# Nanobody mutations at the HspR interface

A histidine sits at the center of this site on HspR, a MerR family transcriptional regulator from Micrococcales, with a hydrophobic patch on one side and charged helices on the other.

Target: MDADTPVFAIAAAAKLSGLHPQTLRQYDRIGLVVPGRTPGGSRRYSHRNIEQLREVAQLSSEGVSLPAIARLLDLEDENRMLRDRVIALESALRAERENRPGVRVFAAGAAGVVPMPTGRRIRRSTELVLWSPRSGA

Starting nanobody: EVQLVESGGGVVQPGGSLRLSCAASGSIFSLYSMAWYRQAPGKQRELVALILTDDIKASADSVKGRFTISRVNAKDTVYLQMNSLRPEDTALYYCYMLRLRGLSESHYWGQGTLVTVSS

Structure prediction before any mutation:
Amino acid sequence: MDADTPVFAIAAAAKLSGLHPQTLRQYDRIGLVVPGRTPGGSRRYSHRNIEQLREVAQLSSEGVSLPAIARLLDLEDENRMLRDRVIALESALRAERENRPGVRVFAAGAAGVVPMPTGRRIRRSTELVLWSPRSGA
Amino acid sequence: EVQLVESGGGVVQPGGSLRLSCAASGSIFSLYSMAWYRQAPGKQRELVALILTDDIKASADSVKGRFTISRVNAKDTVYLQMNSLRPEDTALYYCYMLRLRGLSESHYWGQGTLVTVSS
């Protein structure tokens, strides 16, 4: 997120990446590395953009075609978004499990049966707060 | 486990100097670009300076000529020398570490060190 904040004008980005400004404009036009823009329309490159430019330059020098590099960068972006989503979902799931009072609590203390909410697929937890007397091996 | 620990923050008068340090552990430090970010109350976090793995560096326009980033790979440490400090430099300063390798990105944040510039 913060590494996506656009900061550097094209001249600084060119110096940092070791590429000519024309190359940076070309990469923007073909969608390979796309910087942010100021309200006046000037390109602004982020810290992550600088690293992307350096990686593109390295891969290109090794003979990888620009279309192949573009696909690799797209896949990396999608992978990052999916990892962030998984982290968010795991956090929400943990919070929902911790805020689910009463489920199976009476089974541990009273040996009684408590109705199970339908549609829940509860996996084991490393925290021992609930005990189920179900004998369905 | 990768950790970044900032130090060197404090209270200084306008025109003063501070040197921030950020010690990294749990990673191969020389493979990462390093940066300092800052966040003042009520403002968005902004990049202050960065230094690449080959020691090429840059600073934001707002601090150009006053702040200098440097790194010592043998000590797994990045520094920010802050000179001619102004009240608007008051912020929480964060160390940041980034590596992009093929399809893989690794990044880490420190917890921050507070810099206050006041009369």

All structures and effects here come from computation, with no experimental measurement. Numbering is sequential along each chain.

The nanobody's CDR2 initially covers target F8, L16 and I50. Its S33, in CDR1, hydrogen bonds to target H47 and E51, CDR3 reaches toward target L72 and R80, and the framework meets target D2. Each mutant is built on the incumbent, the best design so far, and compared with it.

## 1. G102->N

G102->N probably leaves the nanobody binding more tightly. This CDR3 position keeps its backbone hydrogen bond to target E55, while binder E105 gains a backbone hydrogen bond to target E76. The new side chain adds no contact, so it may act through loop shape. The mutant becomes the incumbent.

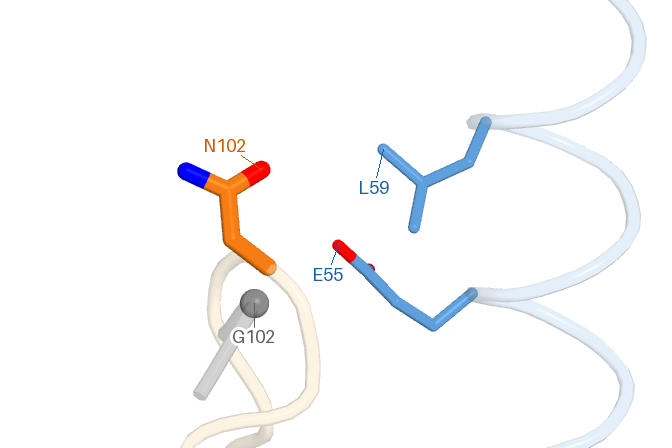
G102->N near target E55 and L59, with the old side chain gray, the new one orange and target residues blue. The close-ups each come from a single predicted structure, whose polar contacts are dashed; the text follows the consensus of the predictions, so the two can differ.

## 2. S104->D

The predicted outcome of S104->D is a loss of binding. In CDR3, serine only grazes target E76. Aspartate forms a salt bridge with target R83 but brings its negative charge close to E76, a repulsion that may outweigh the gain. The incumbent stays.

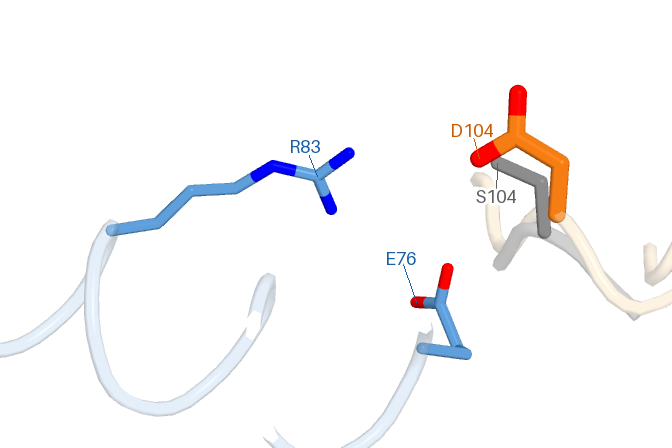
S104->D with target E76 and R83.

## 3. L52->V + I56->V + S104->D

In the model, L52->V + I56->V + S104->D makes the nanobody bind better. In CDR2, V52 retains leucine's contact with target R54 but gives up target L16 and I50, which binder L50 picks up. V56 still rests on target L16, and D104 now only brushes target E76. The salt bridge from binder D54 to target R54 is lost. Repacking around the smaller side chains may help, but no mutation can be credited alone. All three carry forward.

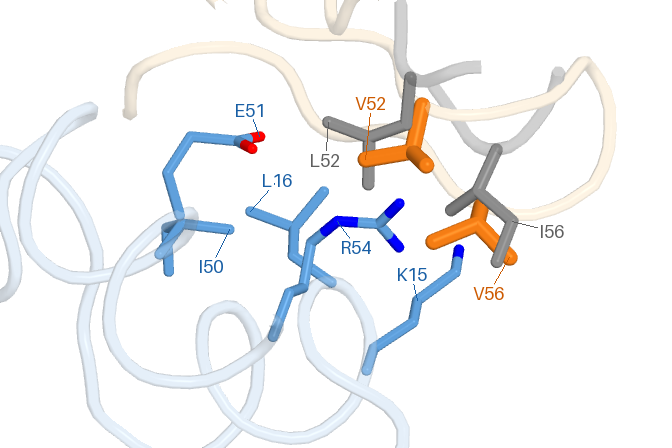
L52->V and I56->V with target L16, I50 and R54.

## 4. R101->G

According to the prediction, R101->G binds better than the incumbent. Arginine's salt bridge to target E62 gives way to a backbone hydrogen bond to target E76. Binder L103 gains a backbone hydrogen bond to target N79 and binder L98 reaches target R48, although binder N102 loses its bond to target E55. Glycine's flexibility plausibly lets CDR3 settle against the helices. This mutant takes over as incumbent.

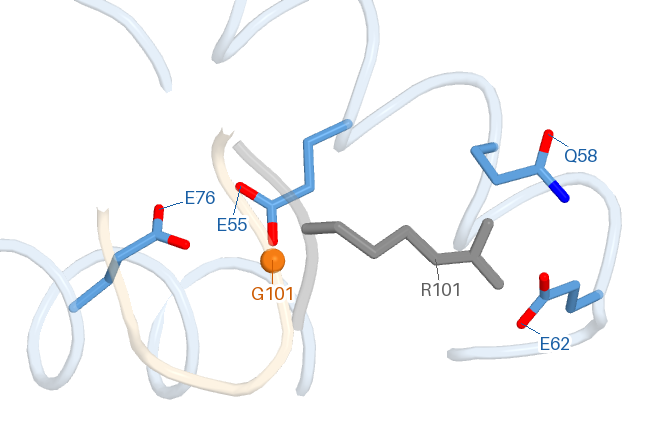
R101->G with target E55, E62 and E76.

## 5. A58->V + L100->I + L103->V

Modeling suggests that A58->V + L100->I + L103->V greatly loosens binding. In the incumbent, A58 in CDR2 lies against target F8 and L16. In CDR3, L100 meets target E51 and Q52, and L103 meets target L72 and L75. The mutant has no reliable pose. Each replacement branches next to the backbone, which may spoil the fit, but their effects cannot be separated.

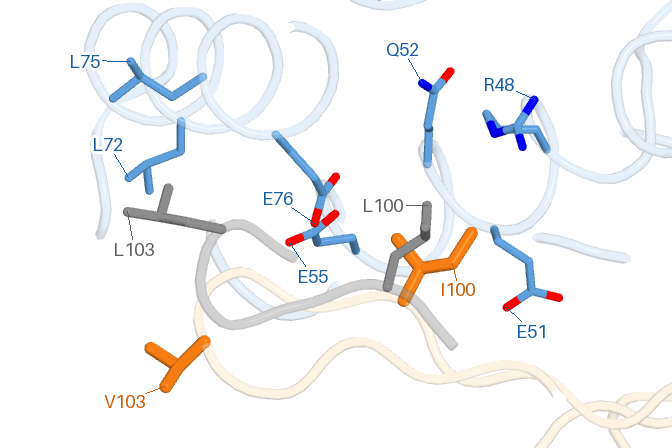
L100->I and L103->V laid onto the incumbent's pose, with target E51, Q52, L72 and L75.

## 6. L50->T + K57->W + A58->L

With L50->T + K57->W + A58->L, predicted binding goes down. In CDR2, threonine keeps target F8 and L16 but loses H47 and I50. W57 makes a backbone hydrogen bond to target K15, which lysine hardly touched, and L58 trades target F8 for A12 and K15. The nanobody shifts, and its Y37 and R45 lose their packing and salt bridge with target D2. Redistributing bulk seems to disturb the wider interface, and the incumbent stands.

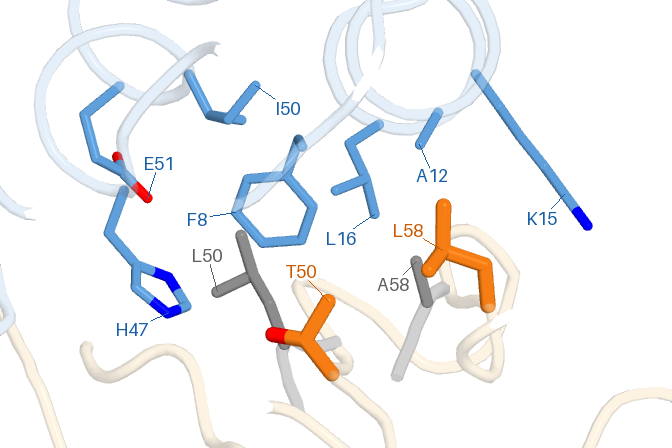
L50->T and A58->L with target F8, K15, L16, H47 and I50.

## 7. L100->K

L100->K probably leaves the nanobody binding far less tightly. Lysine preserves the packing against target E51 and Q52 and adds a salt bridge to target E76, so the contacts do not explain the drop. Partly burying a charge may cost more than the bridge returns.

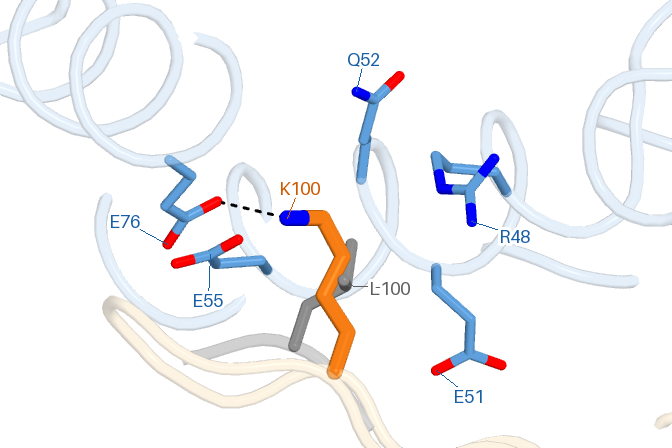
L100->K with target E51, Q52 and E76.

## 8. S33->E

The computed outcome of S33->E is a large loss of binding. Serine hydrogen bonds to target E51, whereas the mutant cannot be placed with confidence. A longer, negative side chain would likely crowd and repel that glutamate.

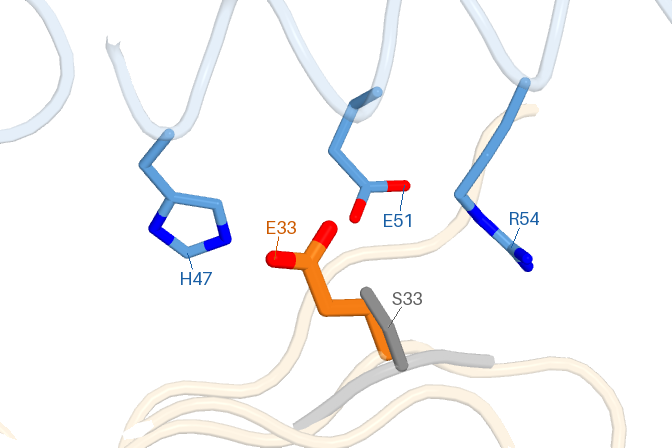
S33->E laid onto the incumbent's pose, with target H47, E51 and R54.

## 9. L100->Y

L100->Y is expected to make the nanobody bind much worse. No dependable complex emerges, and the ring may be too bulky for leucine's place against target E51 and Q52.

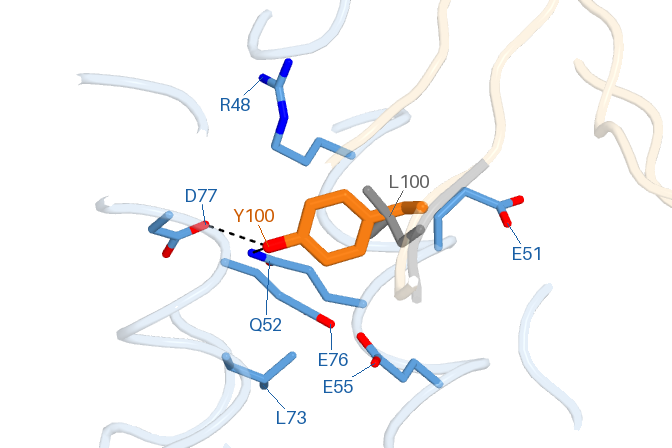
L100->Y with target R48, E51, Q52 and E55.

## 10. G101->V

The prediction has G101->V binding worse than the incumbent. Valine loses the backbone hydrogen bond to target E76 and only skims target E55. Binder L103 loses target L75 and N79, and binder E105 comes close to the like-charged target E76. As with arginine, a side chain here appears to hinder the arrangement glycine allows.

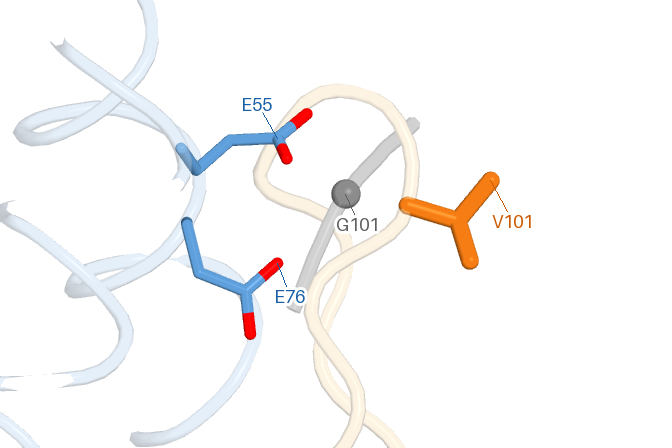
G101->V with target E55 and E76.

## 11. L100->F

Modeling suggests that L100->F sharply weakens binding, and its pose is uncertain. Phenylalanine is hydrophobic like leucine, so the space beside target E51 and Q52 seems to select for shape as well.

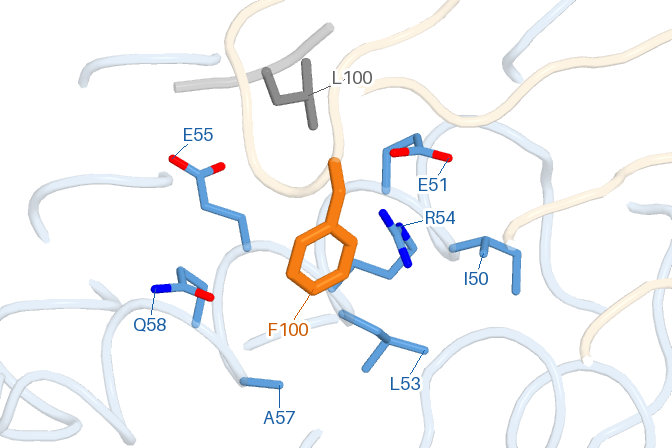
L100->F laid onto the incumbent's pose, with target E51, R54 and E55.

## 12. L31->Q + L98->I + L100->H

For L31->Q + L98->I + L100->H, predicted binding falls steeply. L31 in CDR1 has only a glancing contact with target R54, while L98 in CDR3 lies across target H47, R48 and E51, next to binder L100. The mutant yields no trustworthy pose. Losing L100 could suffice, so little follows about the other two positions.

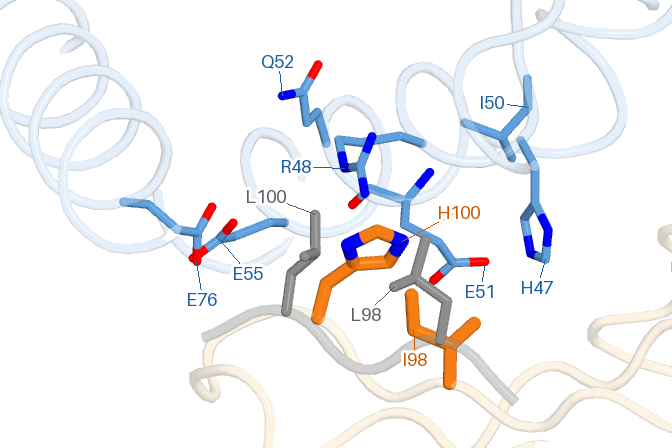
L98->I and L100->H laid onto the incumbent's pose, with target H47, R48, E51 and Q52.

## 13. D55->T

D55->T probably leaves the nanobody binding far more weakly, with no convincing pose. The aspartate scarcely meets target K15, so direct contacts offer no explanation. It may support the CDR2 turn.

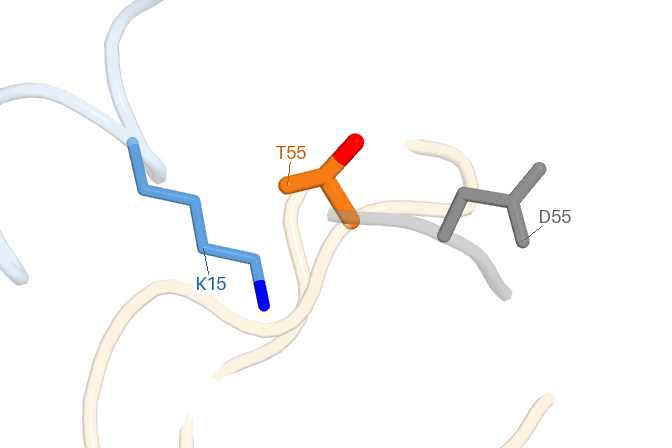
D55->T laid onto the incumbent's pose, with target K15.

## 14. S33->R + G101->Y + E105->W

The modeled outcome of S33->R + G101->Y + E105->W is a large loss of binding. Bulky residues replace three polar links: S33 to target E51, the G101 backbone to target E76, and E105 to target R48 and R80. No reliable pose results, and any of the three could be responsible.

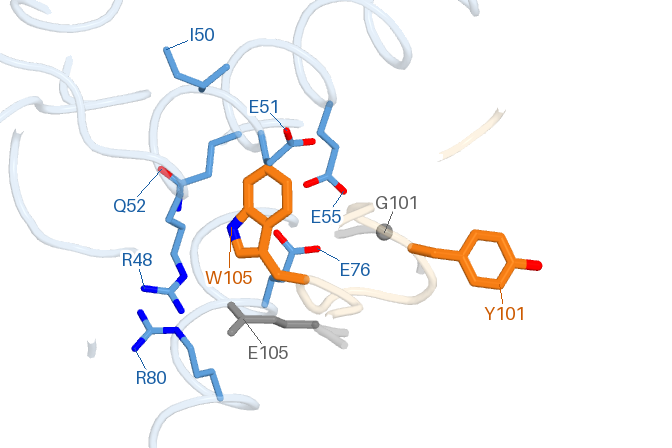
G101->Y and E105->W laid onto the incumbent's pose, with target R48, E76 and R80.

## 15. E105->W

Alone, E105->W is predicted to make the nanobody bind much worse. Tryptophan still lies against target R80 but cannot form glutamate's salt bridges to target R48 and R80. Binder Y37 also loses its hydrogen bond to target H47. Packing apparently cannot substitute for the negative charge.

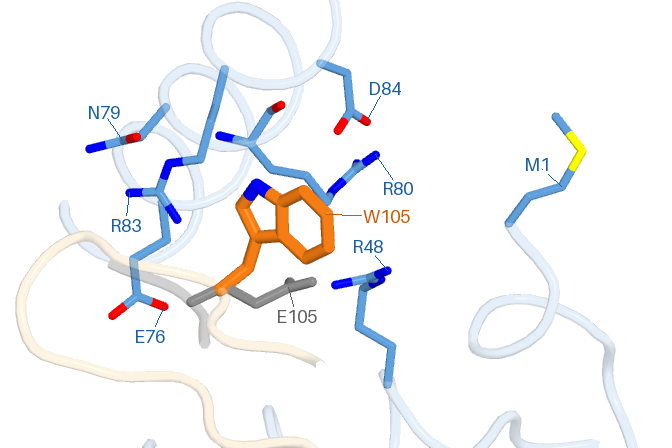
E105->W with target R48 and R80.

## 16. Y96->W + L100->Q + G101->D

According to the prediction, Y96->W + L100->Q + G101->D binds far worse than the incumbent, and its placement is unresolved. These CDR3 mutations enlarge the ring against target H47, make position 100 polar and put an acid near target E76. Each is a plausible cause.

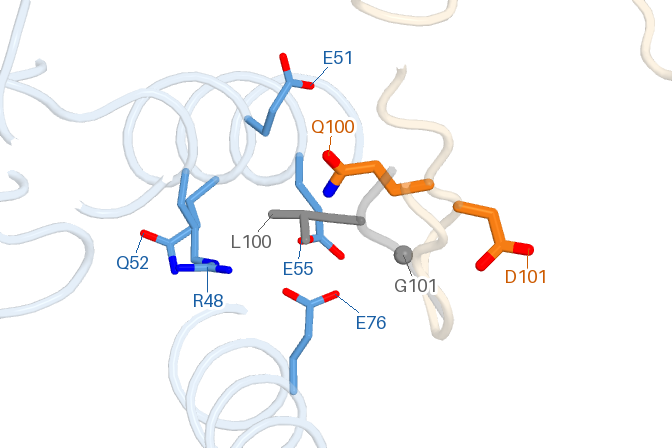
L100->Q and G101->D laid onto the incumbent's pose, with target E51, Q52 and E76.

## What the target favors

The best design is mutant 4, carrying L52->V + I56->V + R101->G + G102->N + S104->D. It has a confidently modeled interface and is predicted to bind far better than the start.

Final nanobody: EVQLVESGGGVVQPGGSLRLSCAASGSIFSLYSMAWYRQAPGKQRELVALIVTDDVKASADSVKGRFTISRVNAKDTVYLQMNSLRPEDTALYYCYMLRLGNLDESHYWGQGTLVTVSS

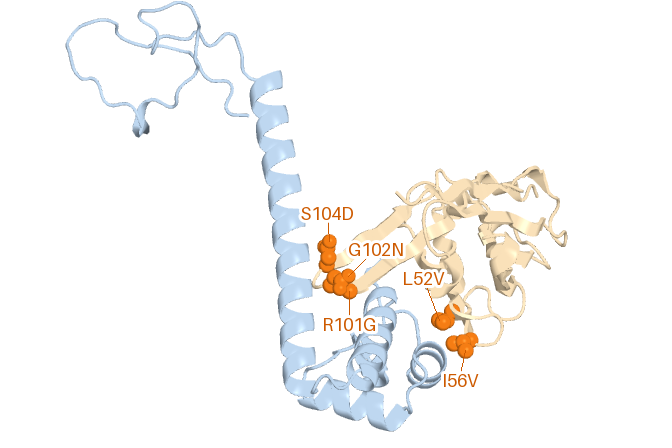
The final complex, with the target pale blue, the nanobody pale orange and mutated side chains as orange spheres.

The predictions favor compact hydrophobic residues in CDR2, with binder L50, V56 and A58 covering the patch around target F8 and L16. Binder Y37, Y96 and L98 surround target H47, while binder R45 pairs with target D2. Target E51 is best served by a small hydrogen bond donor at binder position 33 and leucine at 100.

Further along CDR3, they favor glycine at 101, asparagine at 102, leucine at 103 against target L72 and L75, and glutamate at 105 between target R48 and R80. Binder D104 pairs with target R83 in the final complex, but is a liability when it nears target E76.

The models argue against rings or lysine at binder position 100, side chains at 101, glutamate at 33, threonine at 55 and loss of the charge at 105. An added salt bridge does not by itself improve predicted binding.